The difficulty here is a surface that mixes its chemistry at close range. Acidic and basic side chains sit beside histidines, while small greasy patches lie a few residues away. A binder must pair charges correctly, cover the flat nonpolar parts, and leave no polar group facing the wrong partner.

The target is the large ribosomal subunit protein bL17 from *Acidithiobacillus ferrooxidans*, a component of the bacterial ribosome. The binder is an antibody Fv, numbered sequentially along each chain, VH and VL. Structures and outcomes alike are computed; no affinity has been measured.

Target bL17: MRHRKSGKQLNRNSSHRQAMFANMMVSLFHHERIVTTLPKAKELRRFAEPMITLAKEATVAKRRLAFSRLRDRQAVVKLFDDLGPHYLARPGGYLRIVKYGFRAGDNAPLAIVELVDRQTAAAE

Starting Fv, the first parent: VH: QVQLKESGPGLVAPSQSLSITCTVSGFSLSSSYVNWVRQPPGKGLEWLGMIGRGDLKFYNSALKSRLSISKDNSKSQVFLKMNSLHTDDTARYYCAREYYNRFDYWGQGTTLTVSS VL: DIQMTQSPASLSASVGETVTITCRASGNVDYGLAWYQQKQGKSPQLLVYYAFKLADGVPSRFSGSGSGTQYSLKINSLQPEDFGSYYCQHAFSYPYTFGGGTKLEIK

In silico complex, binder last:
């Protein structure tokens, strides 16, 4: 029986990408709006929306799963105590992605990622 | 109009505790994020901590053992408490509203002097 | 915790010159970066947020740029009212930190 070569390079790329999106999710959940490139915004939504769905039921197992992915205790608290209950009746679509111009230099498309139905517009 | 105003004791002896109040108006504290920042005389800005929606709290890592931030939404007040004061805590203390990753409104600041 | 290294610490320039202030973050802060102006004896005021967006009422001679760990504030055609101190601040994740500041003096 052949032994497969270790998946270290694949796991390293996946682990680095998971860490980047974990940090972006933590920032999004705390601030409720972030700016990034449009491709990262679309991919962030694919990571963040399942986390909000997970938080609709606050069990020990689900809190531990969320922590394993986010690695930030306060983000898990906000997710389960605020965001999950807030979106309980919404079947999905918790994030809005809005085009936000282009980065100087390479002209990369930028986007706002924000939580829907949260703060009303601030007085400014 | 959005406004924040700090009030505190002005002069405090070393080893005592500080309590500074930030009174806000023109926005709802219960759905808002408020940060504390200090500035020693002739020096730069130092972030101290914040209180956000639903009692979200973070503190400056070097100071967190001495800091406590709380609020009273019905009085539109945020409180900064700092224990075990040193002369190095002499500074102007600001509160500021955070709107999506930025401090868009600042109080005028209140000066604390820690001296024997 | 992310540290902000701001340079230069002080800067002298004449009215009409263009100046640039830089900040380096010890980790990626993406577009969670703001700039503040503080005139002598006054509270800080927001100039730039999301690295490049001007706050309301800020003259277009100010501009912010950068991404990742490297950021700049540029002031074109310096005016007498621009002197004071400037601070960058990361706001990507808590805890927040400020850069050390830049004192801008007009010759």

On the target, Glu32 lies among basic residues: Arg33, Lys78 and Arg118. His30 and His31 sit next to them, Val35 and Leu110 offer nonpolar surface, and Ala121 and Ala122 form a small patch near the C-terminus. In the starting model, VH covers Glu32 and the alanines, VL covers Val35 and Leu110, and both chains reach the histidines.

## Design 1: VH 99, VL 30 and 50

What happens when VH Tyr99Trp, VL Asp30Leu and VL Tyr50Thr are made together? In the parent, VH Tyr99 rests on target Ala122, VL Tyr50 covers Val35 and Tyr100, and VL Asp30 has no lasting contact.

Prediction: the design is much less likely to bind, by the model, and the parent stays. The model finds no reliable placement, so no new contacts can be read. Losing the aromatic ring of VL Tyr50 may contribute, but three mutations share the result.

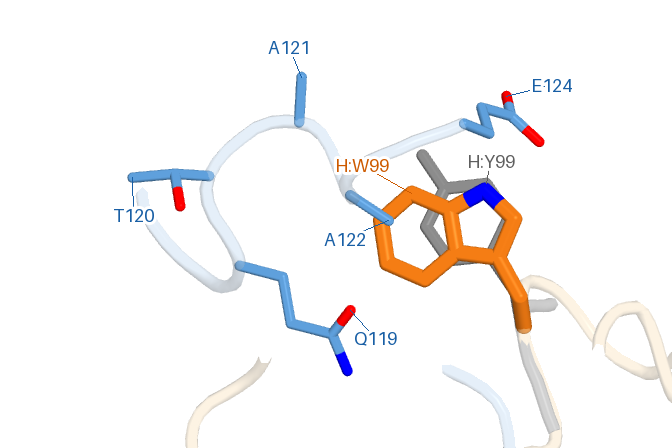
VH Tyr99Trp laid onto the earlier design's pose, with the old side chain gray, the new one orange, and target residues including Thr120, Ala121 and Ala122 blue. Here and below, any dashes link polar atoms that lie close in one sampled model; only those that persist from model to model count as bonds in the text.

## Design 2: VH 54

VH Gly54 has no side chain and no lasting contact with the target. What does the single mutation VH Gly54Ser do?

Prediction: it is predicted to stabilize the complex, and becomes the new parent. Ser54 forms a hydrogen bond with target Asp82. A small polar group beside an acidic residue is a plausible reason for the gain.

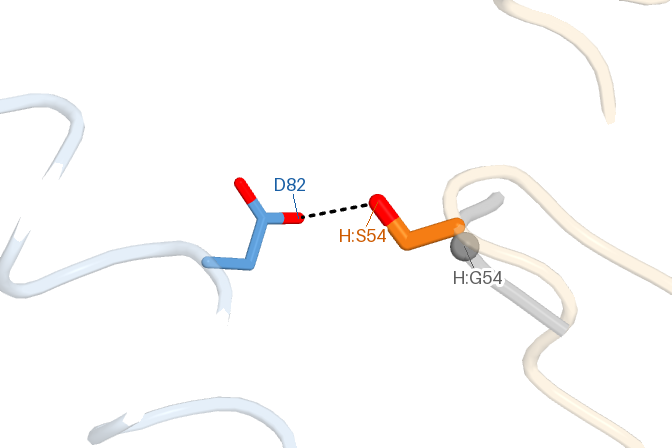
VH Gly54Ser beside target Asp82.

## Design 3: VH 32 and 100, VL 31

Now VH Ser32Ala, VH Tyr100Leu and VL Tyr31Phe are combined. Ser32 only grazes target Ala121, Tyr100 lies against Arg33 and Thr120, and VL Tyr31 covers Val35, Thr36 and Leu110. Is the set an improvement?

Prediction: this design is less likely to bind than the parent, by the model, so the parent is kept. Leu100 holds Arg33 but loses Thr120. Phe31 touches Thr36, Thr37, Arg103 and Leu110. Elsewhere, VH Tyr33 loses its hydrogen bonds to Glu32 and Lys78. The loss of an aromatic ring at VH 100 may matter, though the mutations are not separated.

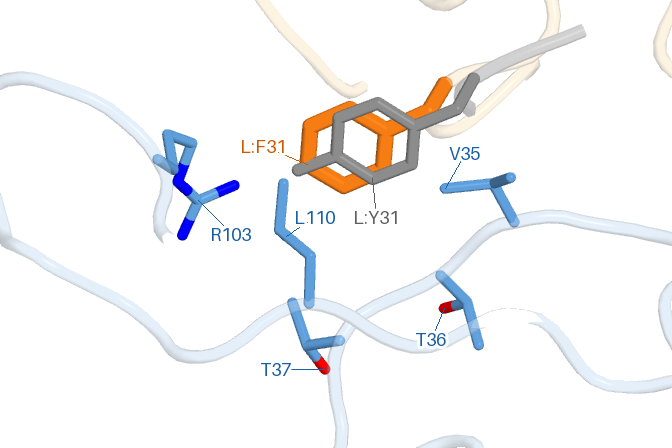
VL Tyr31Phe among target Val35, Thr36, Thr37, Arg103 and Leu110.

## Design 4: VH 26, 97 and 98

What follows from VH Gly26Asp, Arg97His and Glu98Gly? All three parent residues are peripheral: Gly26 lies near target Ala123, Arg97 near Ala121 and Ala123, and Glu98 near His31, each only lightly.

Prediction: the trio is predicted to destabilize the complex, and the parent remains. None of the new residues holds a lasting contact. Neighbors shift too: VH Arg53 loses its hydrogen bond to the backbone of Gln119, and VH Asn101 loses its bond to His31. These indirect losses may explain the result better than the mutated side chains do.

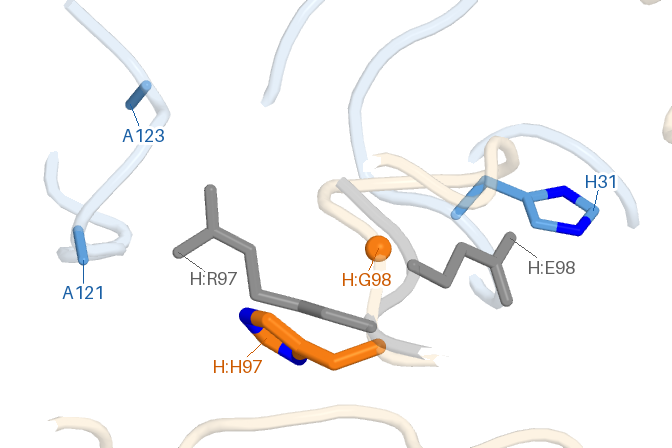
VH Arg97His and Glu98Gly near target His31, Ala121 and Ala123.

## Design 5: VH 58

VH Phe58 lies against target His30 and Gln74. Does adding a hydroxyl, as VH Phe58Tyr, help?

Prediction: with Tyr58 the complex is less likely to form, by the model; Phe58 stays. Yet Tyr58 keeps both neighbors and gains hydrogen bonds to His30 and Asp72. Meanwhile, VH Tyr33 loses its bond to Glu32 and VH Arg53 its bond to the Gln119 backbone. Perhaps those losses outweigh the gains, but the contacts alone do not settle it.

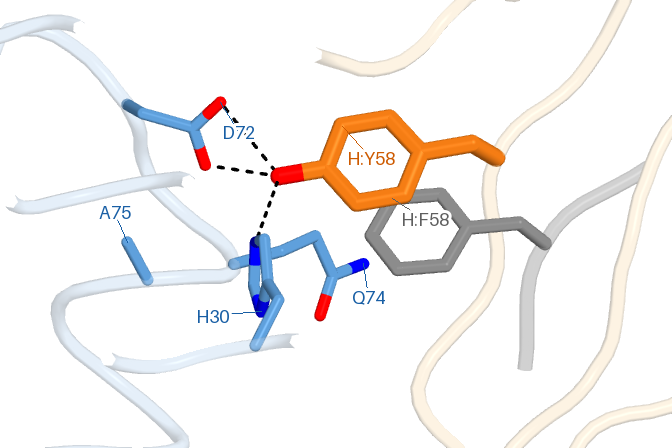
VH Phe58Tyr near target His30, Asp72, Gln74 and Ala75.

## Design 6: VH 27 and 53

VH Phe27 sits on target Ala121. VH Arg53 forms a salt bridge with Glu32 and a hydrogen bond to the Gln119 backbone, despite having Arg118 close by. What do Phe27Gly and Arg53Gln do together?

Prediction: the pair is predicted to destabilize the complex strongly, and the parent is retained. Gly27 touches nothing, and Gln53 makes only faint contact with Glu32, Arg118 and Gln119. A likely factor is that neutral glutamine cannot form a salt bridge, although Phe27 is lost at the same time.

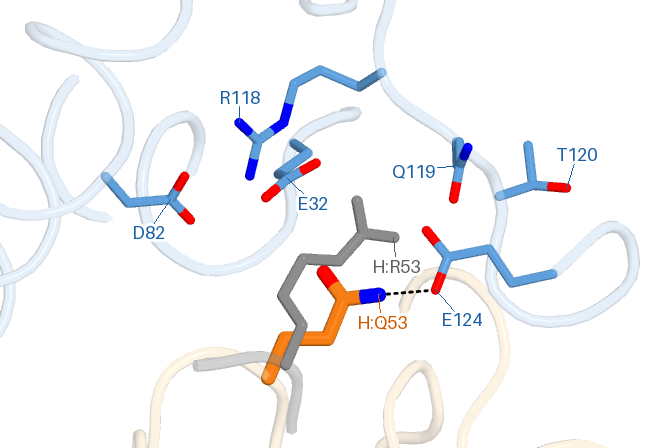
VH Arg53Gln near target Glu32, Arg118 and Gln119.

## Design 7: VH 33 and 101

VH Tyr33 hydrogen-bonds to the His30 backbone, to Glu32 and to Lys78; VH Asn101 bonds to His31 and rests against it. How does the complex respond to VH Tyr33Met with Asn101Glu?

Prediction: by the model, binding becomes far less likely, and the parent is unchanged. No dependable pose emerges, so there are no new contacts to compare. Polar contacts at both positions are put at risk, and this design cannot say which matters more.

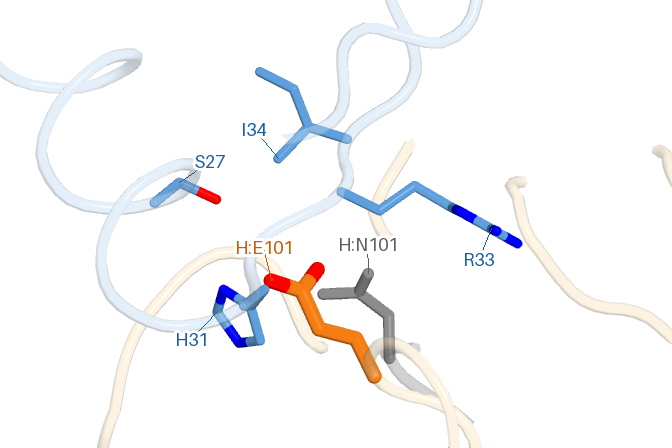
VH Asn101Glu laid onto the earlier design's pose, near target Ser27, His31, Arg33 and Ile34.

## Design 8: VH 99, VL 31

In the current parent, VH Tyr99 makes only light contact with target Thr120 and Ala121, while VL Tyr31 covers Val35, Thr36 and Leu110. What do VH Tyr99Val and VL Tyr31Phe do as a pair?

Prediction: the complex is predicted to be stabilized, and this design is the new parent. Val99 now sits on Ala122, and Phe31 keeps its neighbors and adds Arg103. The gain comes despite lost hydrogen bonds from VH Tyr33 to Glu32, Ser54 to Asp82 and Asn101 to His31. A compact nonpolar side chain may suit the alanine patch, but credit is shared.

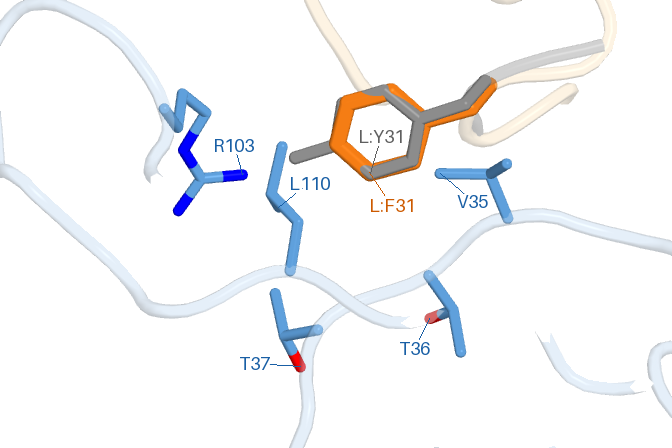
VL Tyr31Phe among target Val35, Thr36, Thr37, Arg103 and Leu110.

## Design 9: VH 54, VL 50

VH Ser54 now lies only loosely near target Asp82, and VL Tyr50 covers Val35 and Tyr100. Do VH Ser54Leu and VL Tyr50Phe improve matters?

Prediction: this design is much less likely to bind, by the model, and the parent stands. Leu54 lies against Asp82, while Phe50 moves to Arg33, Ile34 and Val35 and leaves Tyr100. A greasy side chain beside a charged aspartate is a poor match, which may explain part of the loss.

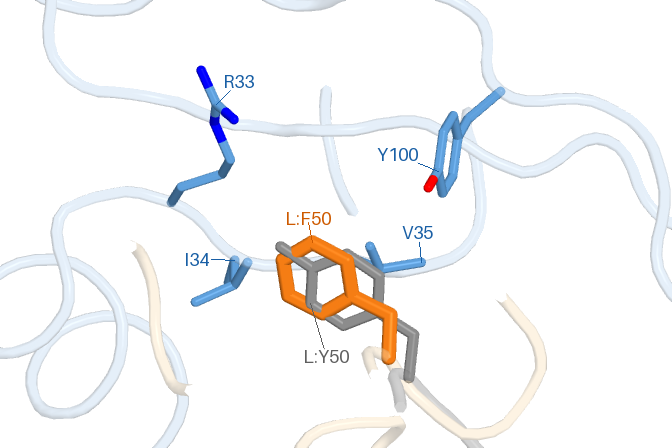
VL Tyr50Phe near target Arg33, Ile34, Val35 and Tyr100.

## Design 10: VH 99 and 100

What if neighboring side chains both shrink, through VH Val99Ala and Tyr100Asn? Val99 covers target Ala122; Tyr100 covers Arg33 and Thr120.

Prediction: the double mutation is predicted to destabilize the complex, so both parent residues stay. Ala99 has no lasting contact, and Asn100 only brushes Arg33 and Ala122. VH Asn101 regains its hydrogen bond to His31, without rescuing the design. Reduced side-chain coverage is the likely cause.

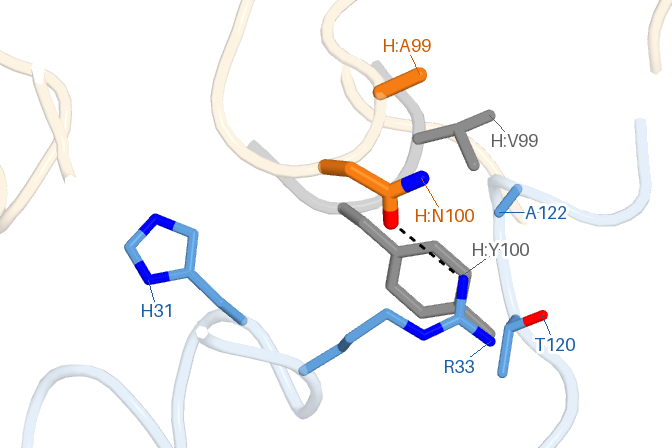
VH Val99Ala and Tyr100Asn near target His31, Arg33, Thr120 and Ala122.

## Design 11: VH 53

VH Arg53 still holds its salt bridge with target Glu32, with Arg118 nearby. What does the charge reversal VH Arg53Glu do?

Prediction: alone, it makes binding much less likely, by the model; Arg53 remains. The pose is too uncertain to list contacts. The probable reason is charge: a glutamate facing Glu32 repels where arginine attracts.

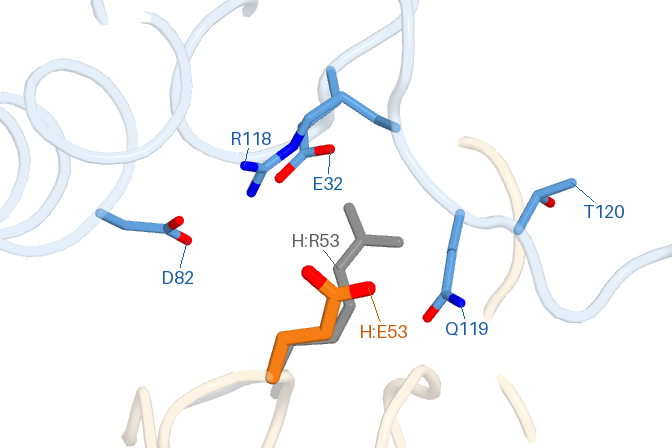
VH Arg53Glu laid onto the earlier design's pose, near target Glu32, Arg118 and Gln119.

## Design 12: VH 58 and 99, VL 53

VH Phe58Tyr returns, joined by VH Val99Ala and VL Lys53Ala. Phe58 touches target His30 and Gln74, Val99 touches Ala122, and VL Lys53 lightly meets Tyr100. Does the new company change the answer?

Prediction: the complex is predicted to be strongly destabilized, and the parent persists. Tyr58 keeps its neighbors and bonds to His30, Ala99 loses Ala122, and Ala53 still lightly meets Tyr100. The lost contact at VH 99 may contribute, but the mutations are not separated.

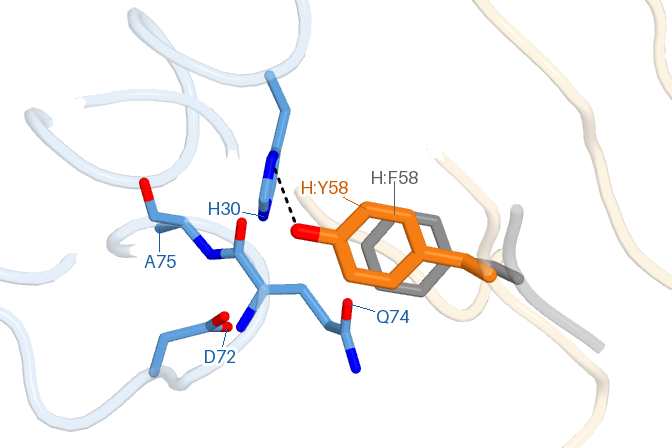
VH Phe58Tyr near target His30, Asp72, Gln74 and Ala75.

## Design 13: VH 100

Can a polar, flexible side chain replace the ring that lies on target Arg33 and Thr120? The only mutation is VH Tyr100Gln.

Prediction: the model makes this design far less likely to bind, and Tyr100 is kept. No trustworthy pose remains to compare. Since nothing else changes, the loss belongs to this position, probably because glutamine lacks the broad aromatic face.

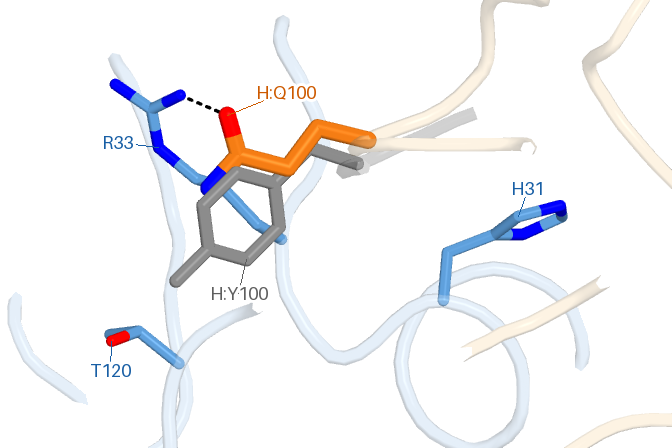
VH Tyr100Gln near target His31, Arg33 and Thr120.

## Design 14: VL 30, 93 and 94

Three VL mutations come together: Asp30Glu, Ser93Leu and Tyr94Phe. Asp30 hydrogen-bonds to target Thr36, Ser93 grazes His31, and Tyr94 lies on His30. What is their joint effect?

Prediction: they are predicted to stabilize the complex, giving a new parent. Glu30 keeps Thr36, touches Met24 and forms a salt bridge with Lys40. Leu93 reaches Asn23 and Val26, and Phe94 stays on His30. Glutamate's extra length may help it reach Lys40, though the three share the credit.

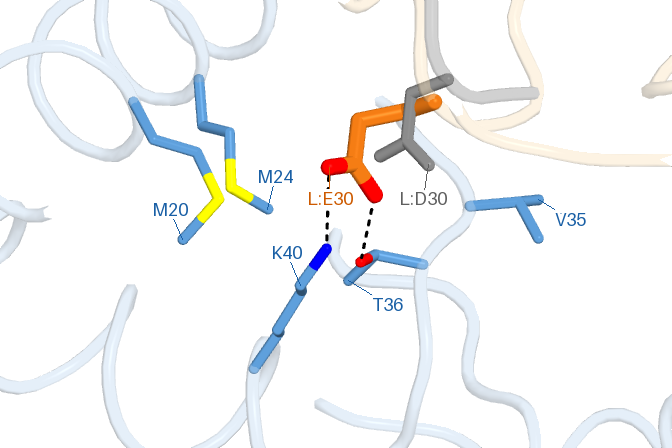
VL Asp30Glu near target Met20, Met24, Val35, Thr36 and Lys40.

## Design 15: VH 33 and 97

VH Tyr33 now keeps only its hydrogen bond to the His30 backbone, and VH Arg97 has no lasting contact. What do VH Tyr33Met and Arg97Asn do?

Prediction: the complex is expected to be about as stable as before, and the parent is kept. Met33 lightly touches His30 and His31, and Asn97 touches nothing. The lost hydrogen bond seems to cost little here, or is offset in a way the contacts do not show.

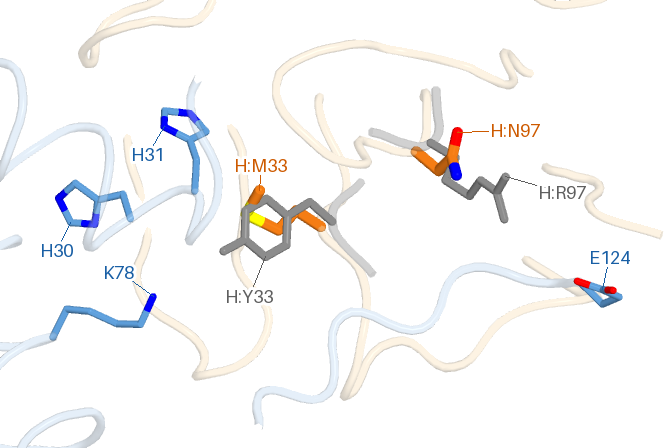
VH Tyr33Met and Arg97Asn near target His30, His31, Lys78 and Glu124.

## Design 16: VH 57

VH Lys57 hydrogen-bonds to target Gln74 through its own backbone. Does VH Lys57Gln matter?

Prediction: hardly; the model sees binding as about equally likely, and the parent stays. Gln57 makes the same backbone bond, though VH Val99 loses Ala122. The side chain is probably not needed for the bond, which fits the near-neutral result.

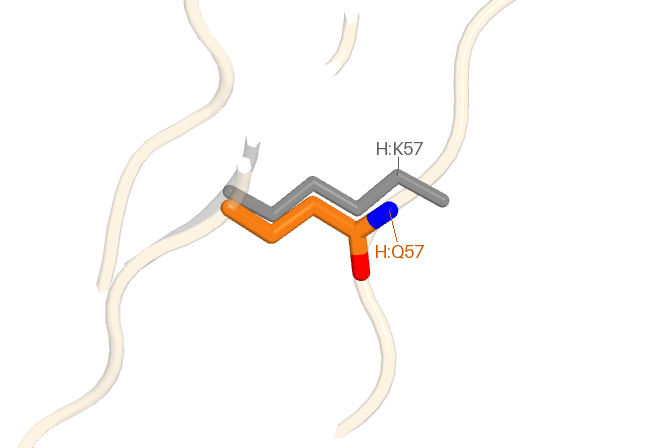
VH Lys57Gln, with no target residue close enough to be drawn.

## What this site asks of a binder

The best design overall is the parent set by Design 14. It carries VH Gly54Ser and Tyr99Val, with VL Asp30Glu, Tyr31Phe, Ser93Leu and Tyr94Phe, and is predicted to bind far better than the start.

Final Fv: VH: QVQLKESGPGLVAPSQSLSITCTVSGFSLSSSYVNWVRQPPGKGLEWLGMIGRSDLKFYNSALKSRLSISKDNSKSQVFLKMNSLHTDDTARYYCAREVYNRFDYWGQGTTLTVSS VL: DIQMTQSPASLSASVGETVTITCRASGNVEFGLAWYQQKQGKSPQLLVYYAFKLADGVPSRFSGSGSGTQYSLKINSLQPEDFGSYYCQHAFLFPYTFGGGTKLEIK

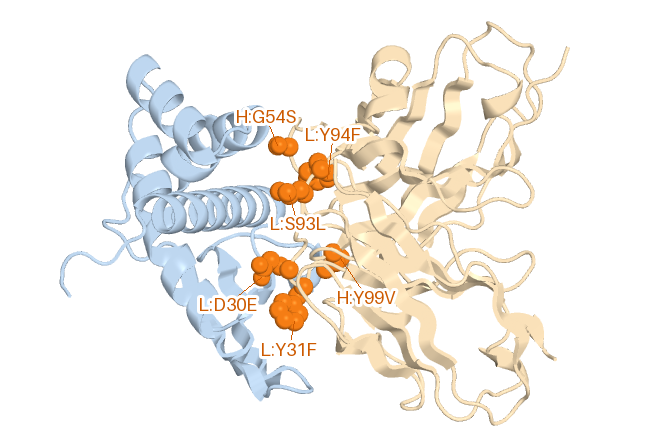
The whole final complex, target pale blue and binder pale orange, with side chains that differ from the start as orange spheres.

The predictions favor a positive charge at VH 53 to pair with target Glu32: reversing it alone is very costly, and neutral glutamine fails in a pair. They favor an aromatic ring at VH 100 over Arg33 and Thr120. Glutamine alone fails badly there, and leucine and asparagine lose in combinations. At VH 58, plain phenylalanine is preferred to tyrosine, even though tyrosine gains hydrogen bonds.

Other lessons are less certain. Valine at VH 99 appears to suit Ala122, while tryptophan and alanine appear only in losing sets. VL Tyr50 is best left alone, since both replacements fall in badly losing combinations. VL Phe31 appears in one losing and one winning set, so its own effect is open. Glutamate at VL 30, facing Lys40, and nonpolar residues at VL 93 and 94 arrive together in a gain. Serine at VH 54 helps when tested alone, but its bond to Asp82 is absent from the final model; leucine there is part of a large loss.

VH 57 tolerates glutamine, and VH 33 may tolerate methionine. Above all, avoid placing negative charge against Glu32, trimming the ring at VH 100, or judging a mutation by its new hydrogen bonds alone.